Designing a minibinder for a RelE/ParE family toxin

How does a small protein grip a surface that mixes charged and oily side chains? Covering oily groups is favorable, but burying a charge costs it its water, and the binder must offer something in return. The target posing this problem is a type II toxin-antitoxin system RelE/ParE family toxin from Acidobacteriota, possibly just one domain of it.

Target sequence: MKKYKVILHPDAETDINSSFEWGSRAWGRENAKAWVRQIRQTIKNRLTSMPLGCPLAPENEELDIPVRQLIVGRYRILFIVEKGTVTILHLRGPYVPQLYSSEEAED

Starting minibinder, 89 residues: VPRRTLRARTAAPTPEDRDELERVLRRAAEVLGLDIVLEPGEERISAAELRALLNRVLAQGGTDLSTMAAAVGLINLISAAERLERAAQ

Predicted starting complex, target first:
């Protein structure tokens, strides 16, 4: 059975912490803690065994780097696989900054 | 001799957008060996400026994780900046 080491880049850790802070204000601290625990466990469970089964992320088209994505509910988890290691580069979730969607805004 | 400073405007619609922009810029500066000066204010960093930064990061040619994280962050920001600039025309 081949297992991959799963680590988070500091940027991905920051993404989780930012989501936790937002979730703490929106849902309360205990619910946000439970969410953090569950997302970390899901990442480990899904990416330890078959990370190469996940599709390449759209970002790969422009960057020519092998970034893959795992979609869990409304989260996009962006990672790379190198020599038995999975490194999570970013998490994108429901609390993605609105800066990047202003094209639809009239004002 | 490494370049000394990356100066970057950090205006953004929300504090969360500004935090994301600053993180990506700090990672890019780290990859390029630059000191960073973040300039708060009313003006946004342009898509062209972000693309030039992406090109510099990619020209490093590194396959290390920080380079890849910076590149992914930058392409996301470029897409957003391009949308904002089209909307403003």
């Amino acid at each position: 059975m081949k297992k991959y080491k799963v680590i988070l880049h500091p940027d991905a850790e920051t993404d989780i912490n930012s989501s936790f802070e937002w979730g703490s204000r929106a849902w309360g601290r205990e619910n946000a803690k439970a969410w953090v625990r569950q997302i970390r466990q899901t990442i480990k469970n899904r990416l330890t065994s078959m990370p190469l089964g996940c599709p390449l992320a759209p970002e790969n088209e422009e960057l020519d780097i092998p970034v893959r994505q795992l979609i869990v509910g409304r989260y996009r988890i962006l990672f790379i696989v190198e020599k038995g290691t999975v490194t999570i580069l970013h998490l994108r979730g429901p609390y993605v900054p609105q800066l990047y969607s202003s094209e639809e805004a009239e004002d | 001799v490494p370049r000394r400073t990356l100066r970057a405007r950090t205006a953004a619609p929300t504090p969360e957008d500004r935090d994301e922009l600053e993180r990506v810029l700090r990672r890019a500066a780290e990859v390029l060996g630059l000191d960073i000066v973040l300039e708060p204010g009313e003006e946004r960093i342009s898509a062209a400026e972000l693309r030039a930064l992406l090109n510099r990061v990619l020209a490093q040619g590194g396959t290390d994780l920080s380079t890849m994280a910076a590149a992914v962050g930058l392409i996301n920001l470029i897409s957003a900046a391009e949308r904002l600039e089209r909307a403003a025309q």

The structures and binding effects below, however plausible, are computed rather than measured. Each mutant is made from and compared with the template, the best design so far, which is initially the starting minibinder. Substitutions are always in the binder.

Problem 1. Relative to the template, is L54I/L84Q predicted to bind more tightly or more loosely?

Solution. Neither; predicted affinity is about the same, and the template stays. In helix 2, Ile54 rests against target Leu63 just as leucine does. In helix 3, Gln84 trades leucine's packing on target Leu99 for hydrogen bonds to the target backbone at Pro97, Leu99 and Tyr100. The pose shifts and binder Pro13 also meets this loop, yet the added contacts bring no net advantage.

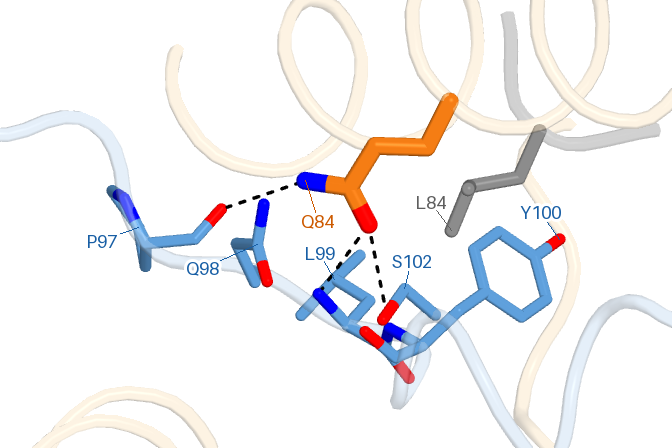
L84Q near target Pro97, Gln98, Leu99 and Tyr100, with the old side chain gray, the new one orange and target residues blue. Each close-up shows one of several predicted models, with close polar atoms joined by dashes; the text goes by what most predictions agree on, which may be fewer bonds.

Problem 2. Gain, loss or no change from R27F/A80M?

Solution. A predicted loss. In the template, Arg27 of helix 1 lies against target His9 and forms a salt bridge with target Asp11, while Ala80 of helix 3 grazes target Leu99. The mutant cannot be placed reliably, so its contacts are unknown. Phenylalanine cannot keep the salt bridge, a plausible cause, though the larger methionine may contribute.

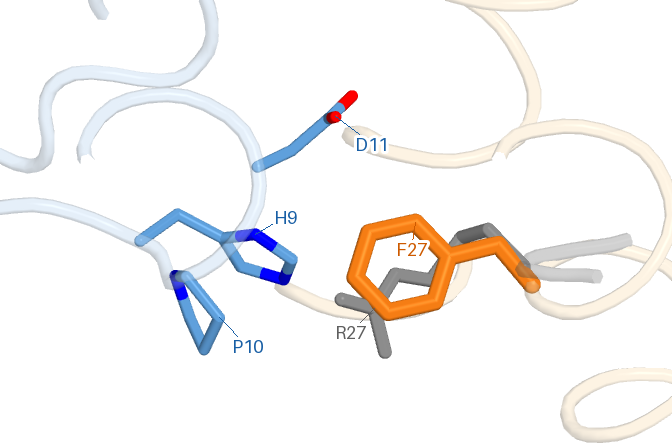
R27F beside target His9, Pro10 and Asp11.

Problem 3. Is L21V/L77I deleterious to binding?

Solution. No, it is predicted to be neutral, and it is not kept. Neither Leu21 in helix 1 nor Leu77 in helix 3 of the template touches the target consistently. Val21 stays clear too, and Ile77 only brushes target Tyr100, so these conservative substitutions hardly alter the interface.

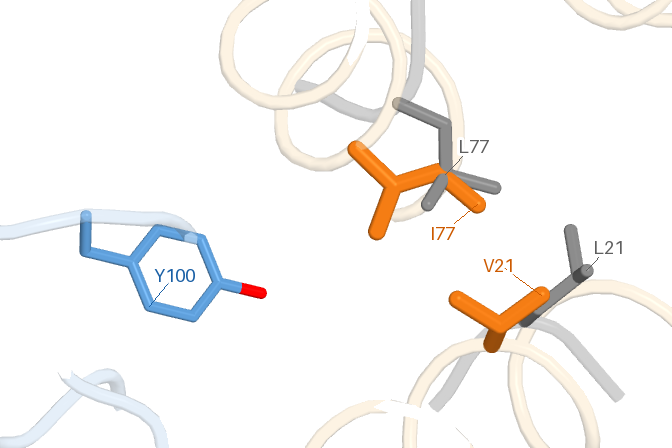
L77I and L21V with target Tyr100.

Problem 4. Any binding benefit from A69E/I75V?

Solution. None; it is a predicted liability. Both positions are in helix 3. Binder Ala69 sits against target His9 and makes a backbone hydrogen bond with target His90, while binder Ile75 lies across target Glu59, Glu62 and Leu63. No dependable pose emerges for the mutant. Glutamate may force bulk and charge into a snug spot, and valine may reach less far than isoleucine.

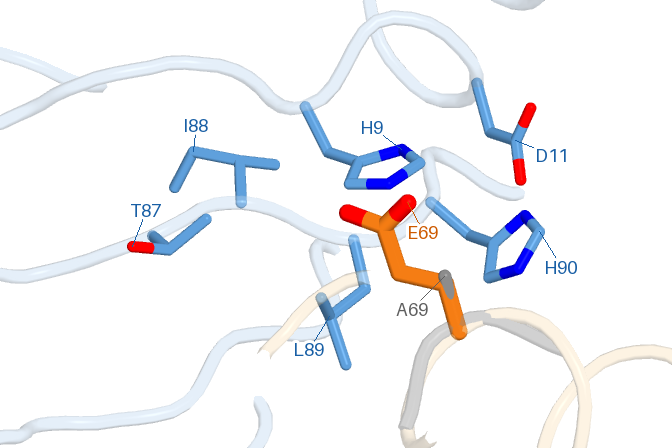
A69E overlaid on the template's pose, near target His9, Asp11, Leu89 and His90.

Problem 5. True or false: with E16A/R51G, the binder is expected to bind less well than the template.

Solution. True, predicted binding weakens. The template's Glu16, in helix 1, has no lasting target contact, but its Arg51, in helix 2, pairs with target Glu62. Glycine removes that charge and tends to loosen helices, making it the likelier cause, although the mutant's placement is uncertain.

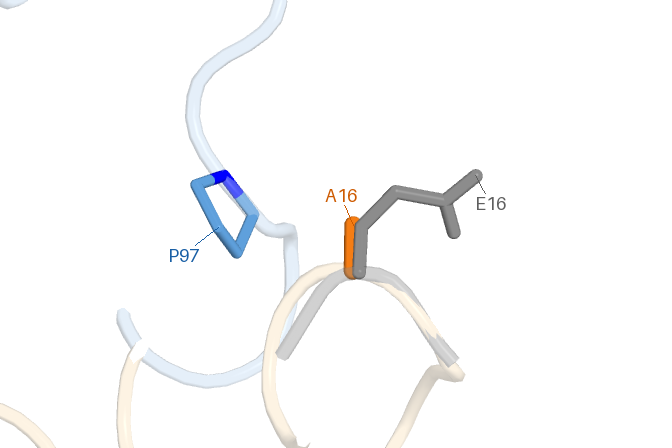
E16A overlaid on the template's pose, with target Pro97.

Problem 6. Is M68R/V72G a tighter or a looser binder than the template?

Solution. Looser, by prediction. On helix 3 of the template, Met68 covers target Ile65 and Ile80, and Val72 leans on target His90. The mutant has no trustworthy pose, but a charge facing oily side chains and a gap where valine stood could both be costly.

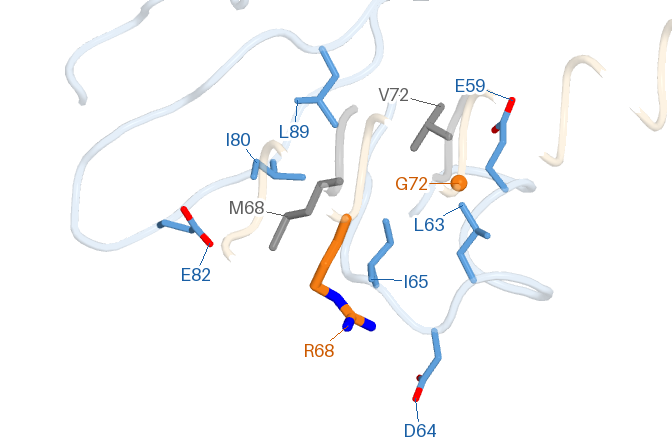
V72G and M68R overlaid on the template's pose, near target Leu63, Ile65, Ile80 and Leu89.

Problem 7. Does L65F/S66F bring a gain, a loss or no change?

Solution. A computed loss. At the start of binder helix 3, Leu65 nestles against target Ile80 and Thr87, and Ser66 just reaches target His9. Adjacent aromatic rings may be too bulky here, though the mutant's contacts cannot be established.

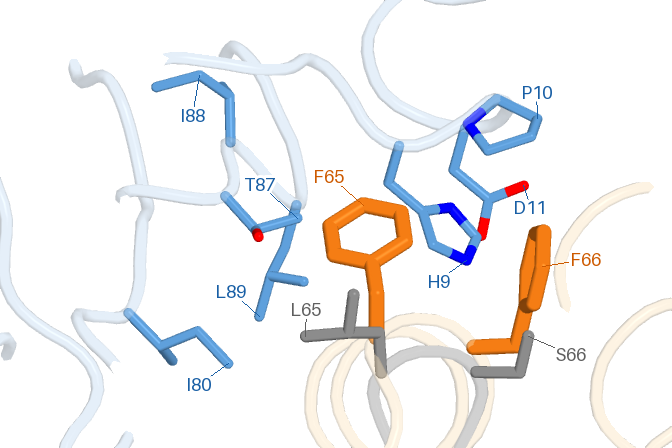
L65F and S66F overlaid on the template's pose, near target His9, Ile80 and Thr87.

Problem 8. Does P13R/A80S harm binding?

Solution. No, the predicted effect is neutral, and the template stands. Neither proline nor arginine at loop position 13 holds a steady target contact, and Ser80 gives up only alanine's glancing touch on target Leu99.

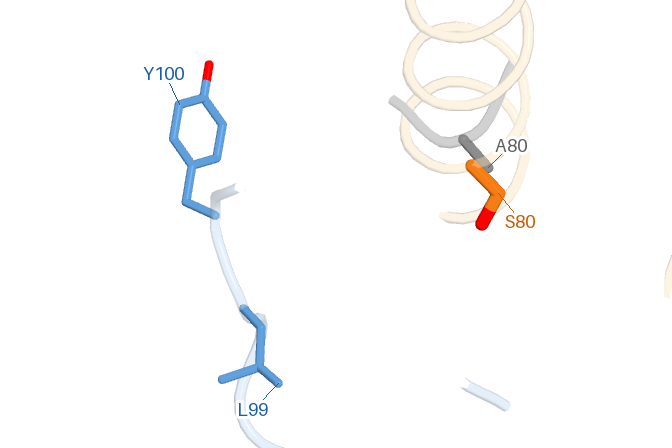
A80S beside target Leu99 and Tyr100.

Problem 9. Does binding benefit from R51Q/S66P?

Solution. No, it is predicted to suffer. Glutamine cannot reproduce the salt bridge from binder Arg51 to target Glu62, and proline replaces serine with a rigid ring near target His9. The mutant's pose is unresolved. This second setback on replacing Arg51 suggests that its charge matters, but neither mutant isolates it.

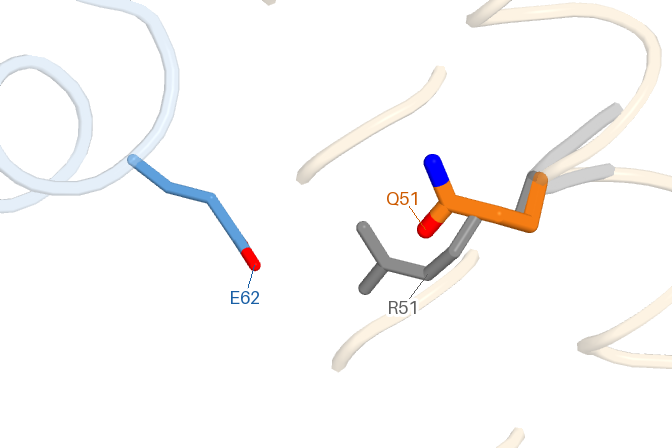
R51Q overlaid on the template's pose, with target Glu62.

Problem 10. True or false: R23K/A69F binds less well than the template.

Solution. True, according to the prediction. Binder Arg23, in helix 1, lies along target Thr14 and pairs with target Asp15. Lysine keeps the charge but has less reach, while Phe69 puts a large ring where alanine fits against target His9. With no reliable pose for the mutant, either could be responsible.

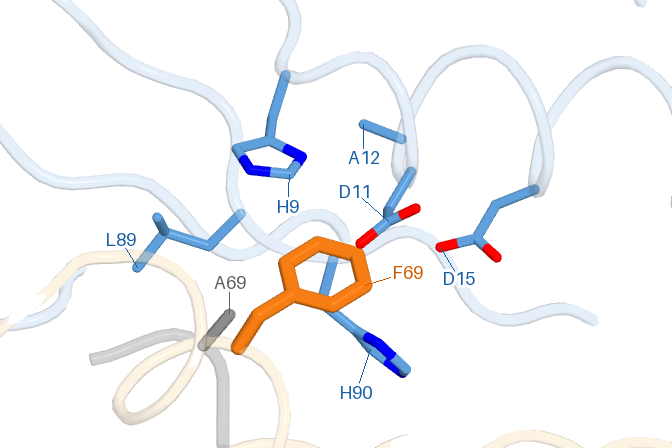
A69F among target His9, Asp11, Asp15, Leu89 and His90.

Problem 11. Compared with the template, does D17R/R27Y bind more tightly or more loosely?

Solution. More loosely, as modelled. Binder Asp17, in helix 1, only skims target Pro97, whereas binder Arg27 pairs with target Asp11. The mutant's arrangement is unclear. Tyrosine can donate a hydrogen bond but lacks the positive charge, which may explain the loss; the charge reversal at 17 could also matter.

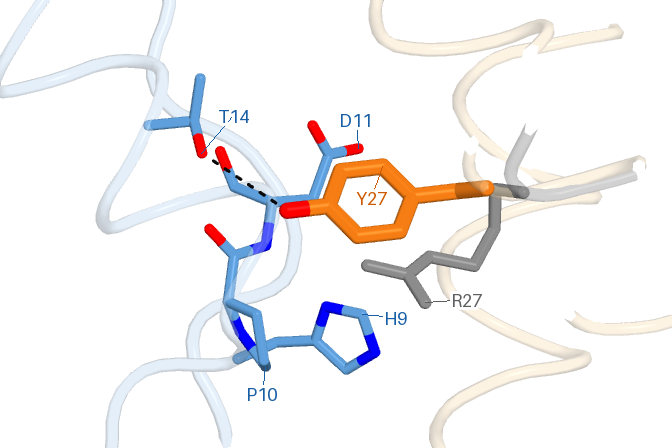
R27Y beside target His9, Pro10, Asp11 and Thr14.

Problem 12. Gain, loss or no change from R27K/V72T?

Solution. A predicted loss. Both substitutions look mild, yet the mutant finds no convincing pose. Lysine lacks the flat guanidinium group that may suit target His9 and Asp11, and threonine brings a hydroxyl into valine's contact with target His90. Conserving charge at one position and shape at the other is not enough.

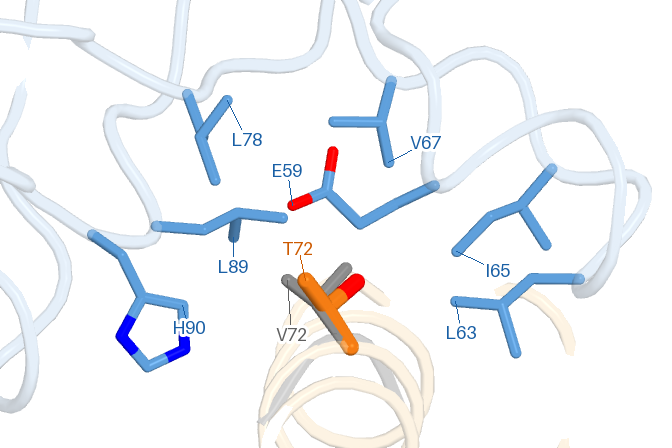
V72T overlaid on the template's pose, near target Val67, Leu78, Leu89 and His90.

Problem 13. Is A71G/R83E deleterious to binding?

Solution. Yes, it is predicted to be. In helix 3 of the template, Ala71 touches target Leu63, and Arg83 has no regular target partner. Glycine may cost both packing and helix stability, and glutamate adds negative charge near an acidic target surface. The mutant's placement is too doubtful to test either idea.

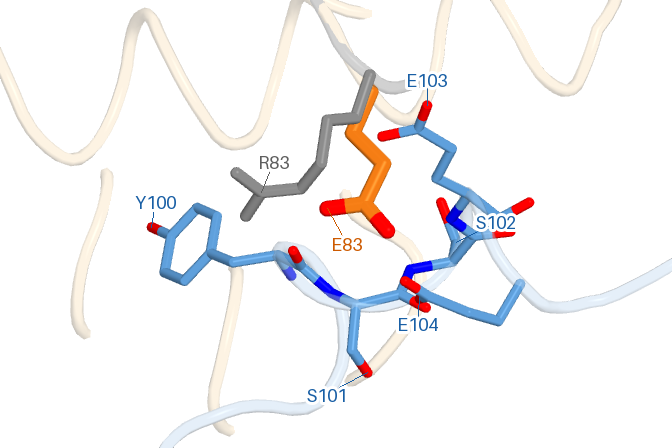
R83E overlaid on the template's pose, near target Ser102, Glu103 and Glu104.

Problem 14. Any binding benefit from L65P/I75K?

Solution. Yes, a large predicted benefit, and this mutant becomes the template. Pro65 keeps leucine's contacts with target Ile80 and Thr87 and adds target Glu82. Proline often suits a helix's first turn, where its missing amide hydrogen costs little. Lys75 loses contact with target Glu59 but still lies along target Glu62 and Leu63, now forming a salt bridge with that Glu62.

Elsewhere, binder Pro13 and Asp17 reach target Tyr100, with Asp17 hydrogen bonding to its backbone, while binder Ala71 eases away from target Leu63. Because the substitutions arrive together, neither can take sole credit.

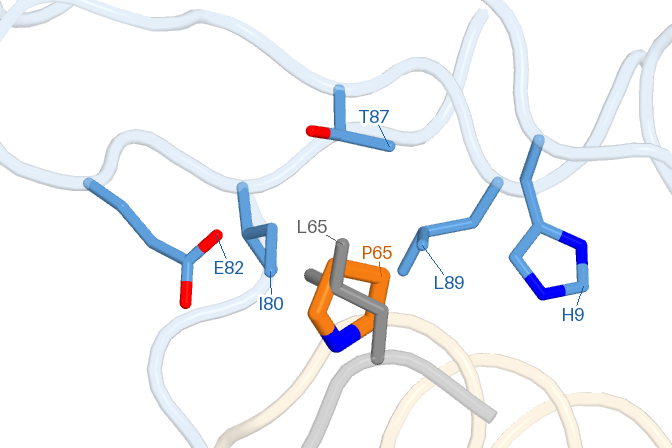
L65P among target His9, Ile80, Glu82, Thr87 and Leu89.

Problem 15. True or false: with L77W/R83K, the binder no longer binds as well as the template.

Solution. True, predicted binding is far weaker, and the mutant is dropped. In this template Leu77 packs against target Leu99, and Trp77 does too. Lys83 loses only arginine's faint contact with target Glu106. However, binder Asp17 lets go of target Tyr100 and binder Glu20 leaves target Leu99, although binder Ala69 gains contact with target His9. The bulky indole may disturb how the target loop meets helix 1.

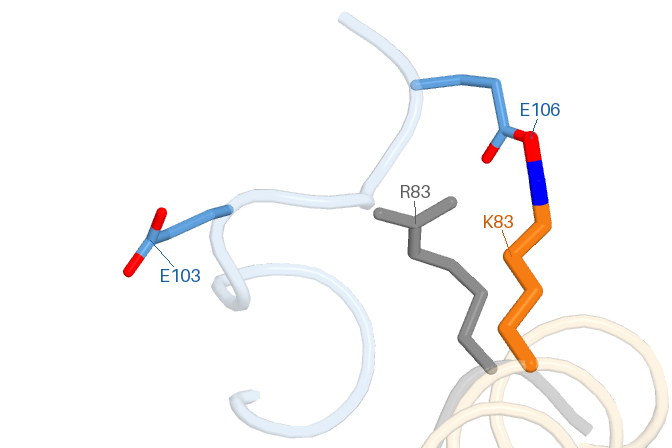
R83K with target Glu103 and Glu106.

Problem 16. Relative to the template, is A71K/K75I a tighter or a looser binder?

Solution. Tighter, by prediction, and it becomes the template. Where Ala71 scarcely reaches target Leu63 and Ile65, Lys71 lays its hydrocarbon stem on that leucine and forms a salt bridge with target Asp64. The restored Ile75 gives up lysine's salt bridge but again spans target Glu59, Glu62 and Leu63.

Binder Glu16 now pairs with target Arg25, binder Thr63 meets target Ile65, and binder Met68 exchanges target Pro66 for target Leu63. Binder Leu54 and Pro65 lose their respective contacts with target Leu63 and Glu82. Lysine at 75 is evidently dispensable when there is one at 71, perhaps because this arrangement supplies both charge pairing and oily cover.

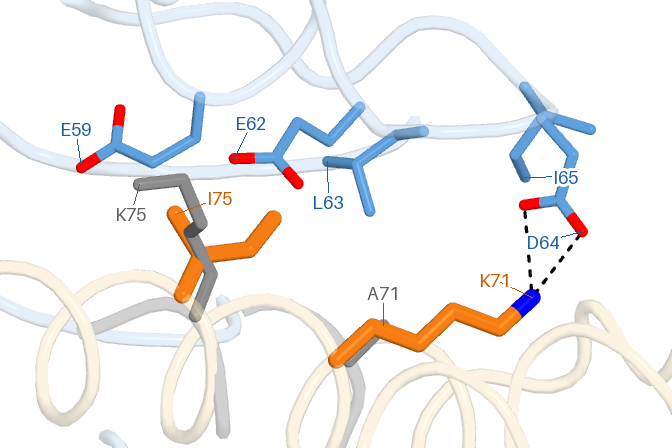
K75I and A71K beside target Glu59, Glu62, Leu63, Asp64 and Ile65.

Problem 17. Is L21F/R44I a gain, a loss or no change?

Solution. A predicted loss, so the template stays. Neither position 21 in helix 1 nor position 44 in a loop contacts the target steadily, before or after substitution. The contacts do not explain this result.

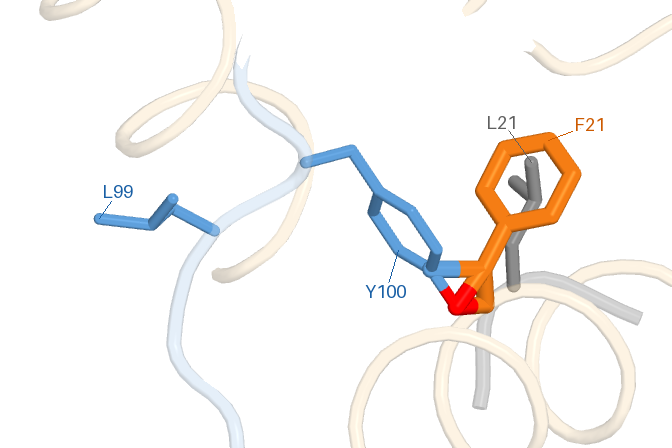
L21F with target Leu99 and Tyr100.

Problem 18. Is T63I/L84Y deleterious to binding?

Solution. Yes, severely so in the prediction, and it is not kept. The template's Thr63, in a loop, rests on target Ile65, while its Leu84 no longer has a consistent target contact. The mutant yields no credible pose. Threonine's hydroxyl may help organize the turn into helix 3, or tyrosine may be awkward at 84, but both ideas are conjecture.

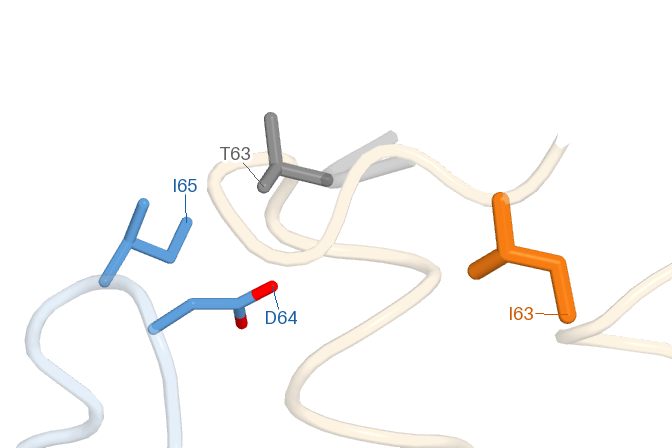
T63I overlaid on the template's pose, near target Asp64 and Ile65.

The best design overall is the mutant from Problem 16. It differs from the start by L65P/A71K, has a confidently modelled interface and is predicted to bind far better.

Final sequence: VPRRTLRARTAAPTPEDRDELERVLRRAAEVLGLDIVLEPGEERISAAELRALLNRVLAQGGTDPSTMAAKVGLINLISAAERLERAAQ

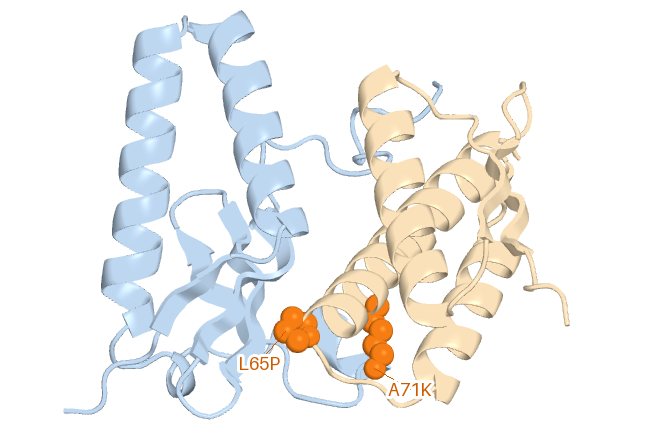
The whole final complex, with the target pale blue, the binder pale orange and the side chains of L65P/A71K as orange spheres.

For this target, the predictions favor a binder whose helix 3 presents a compact, mostly nonpolar face. Binder Pro65 meets target Thr87, and binder Met68, Ala69, Val72 and Ile75 together cover target Leu63, Ile65, Val67, Leu89 and His90. Further along, binder Asn76 hydrogen bonds to target Glu59 and Arg92, and binder Leu77 and Ala80 support target Leu99.

Around that face, the favored design places complementary charges. Binder Arg23, Arg27, Arg51 and Lys71 pair with target Asp15, Asp11, Glu62 and Asp64, respectively, while binder Glu16 and Glu20 pair with target Arg25 and Arg92.

The predictions disfavor mutants that replace those arginines, even with lysine, put glycine into the contacting helices, add charge or polarity at binder positions 68, 69 or 72, or introduce large rings at 65, 66, 69 or 77. Since every mutant carries two substitutions, each warning about a single position remains an inference.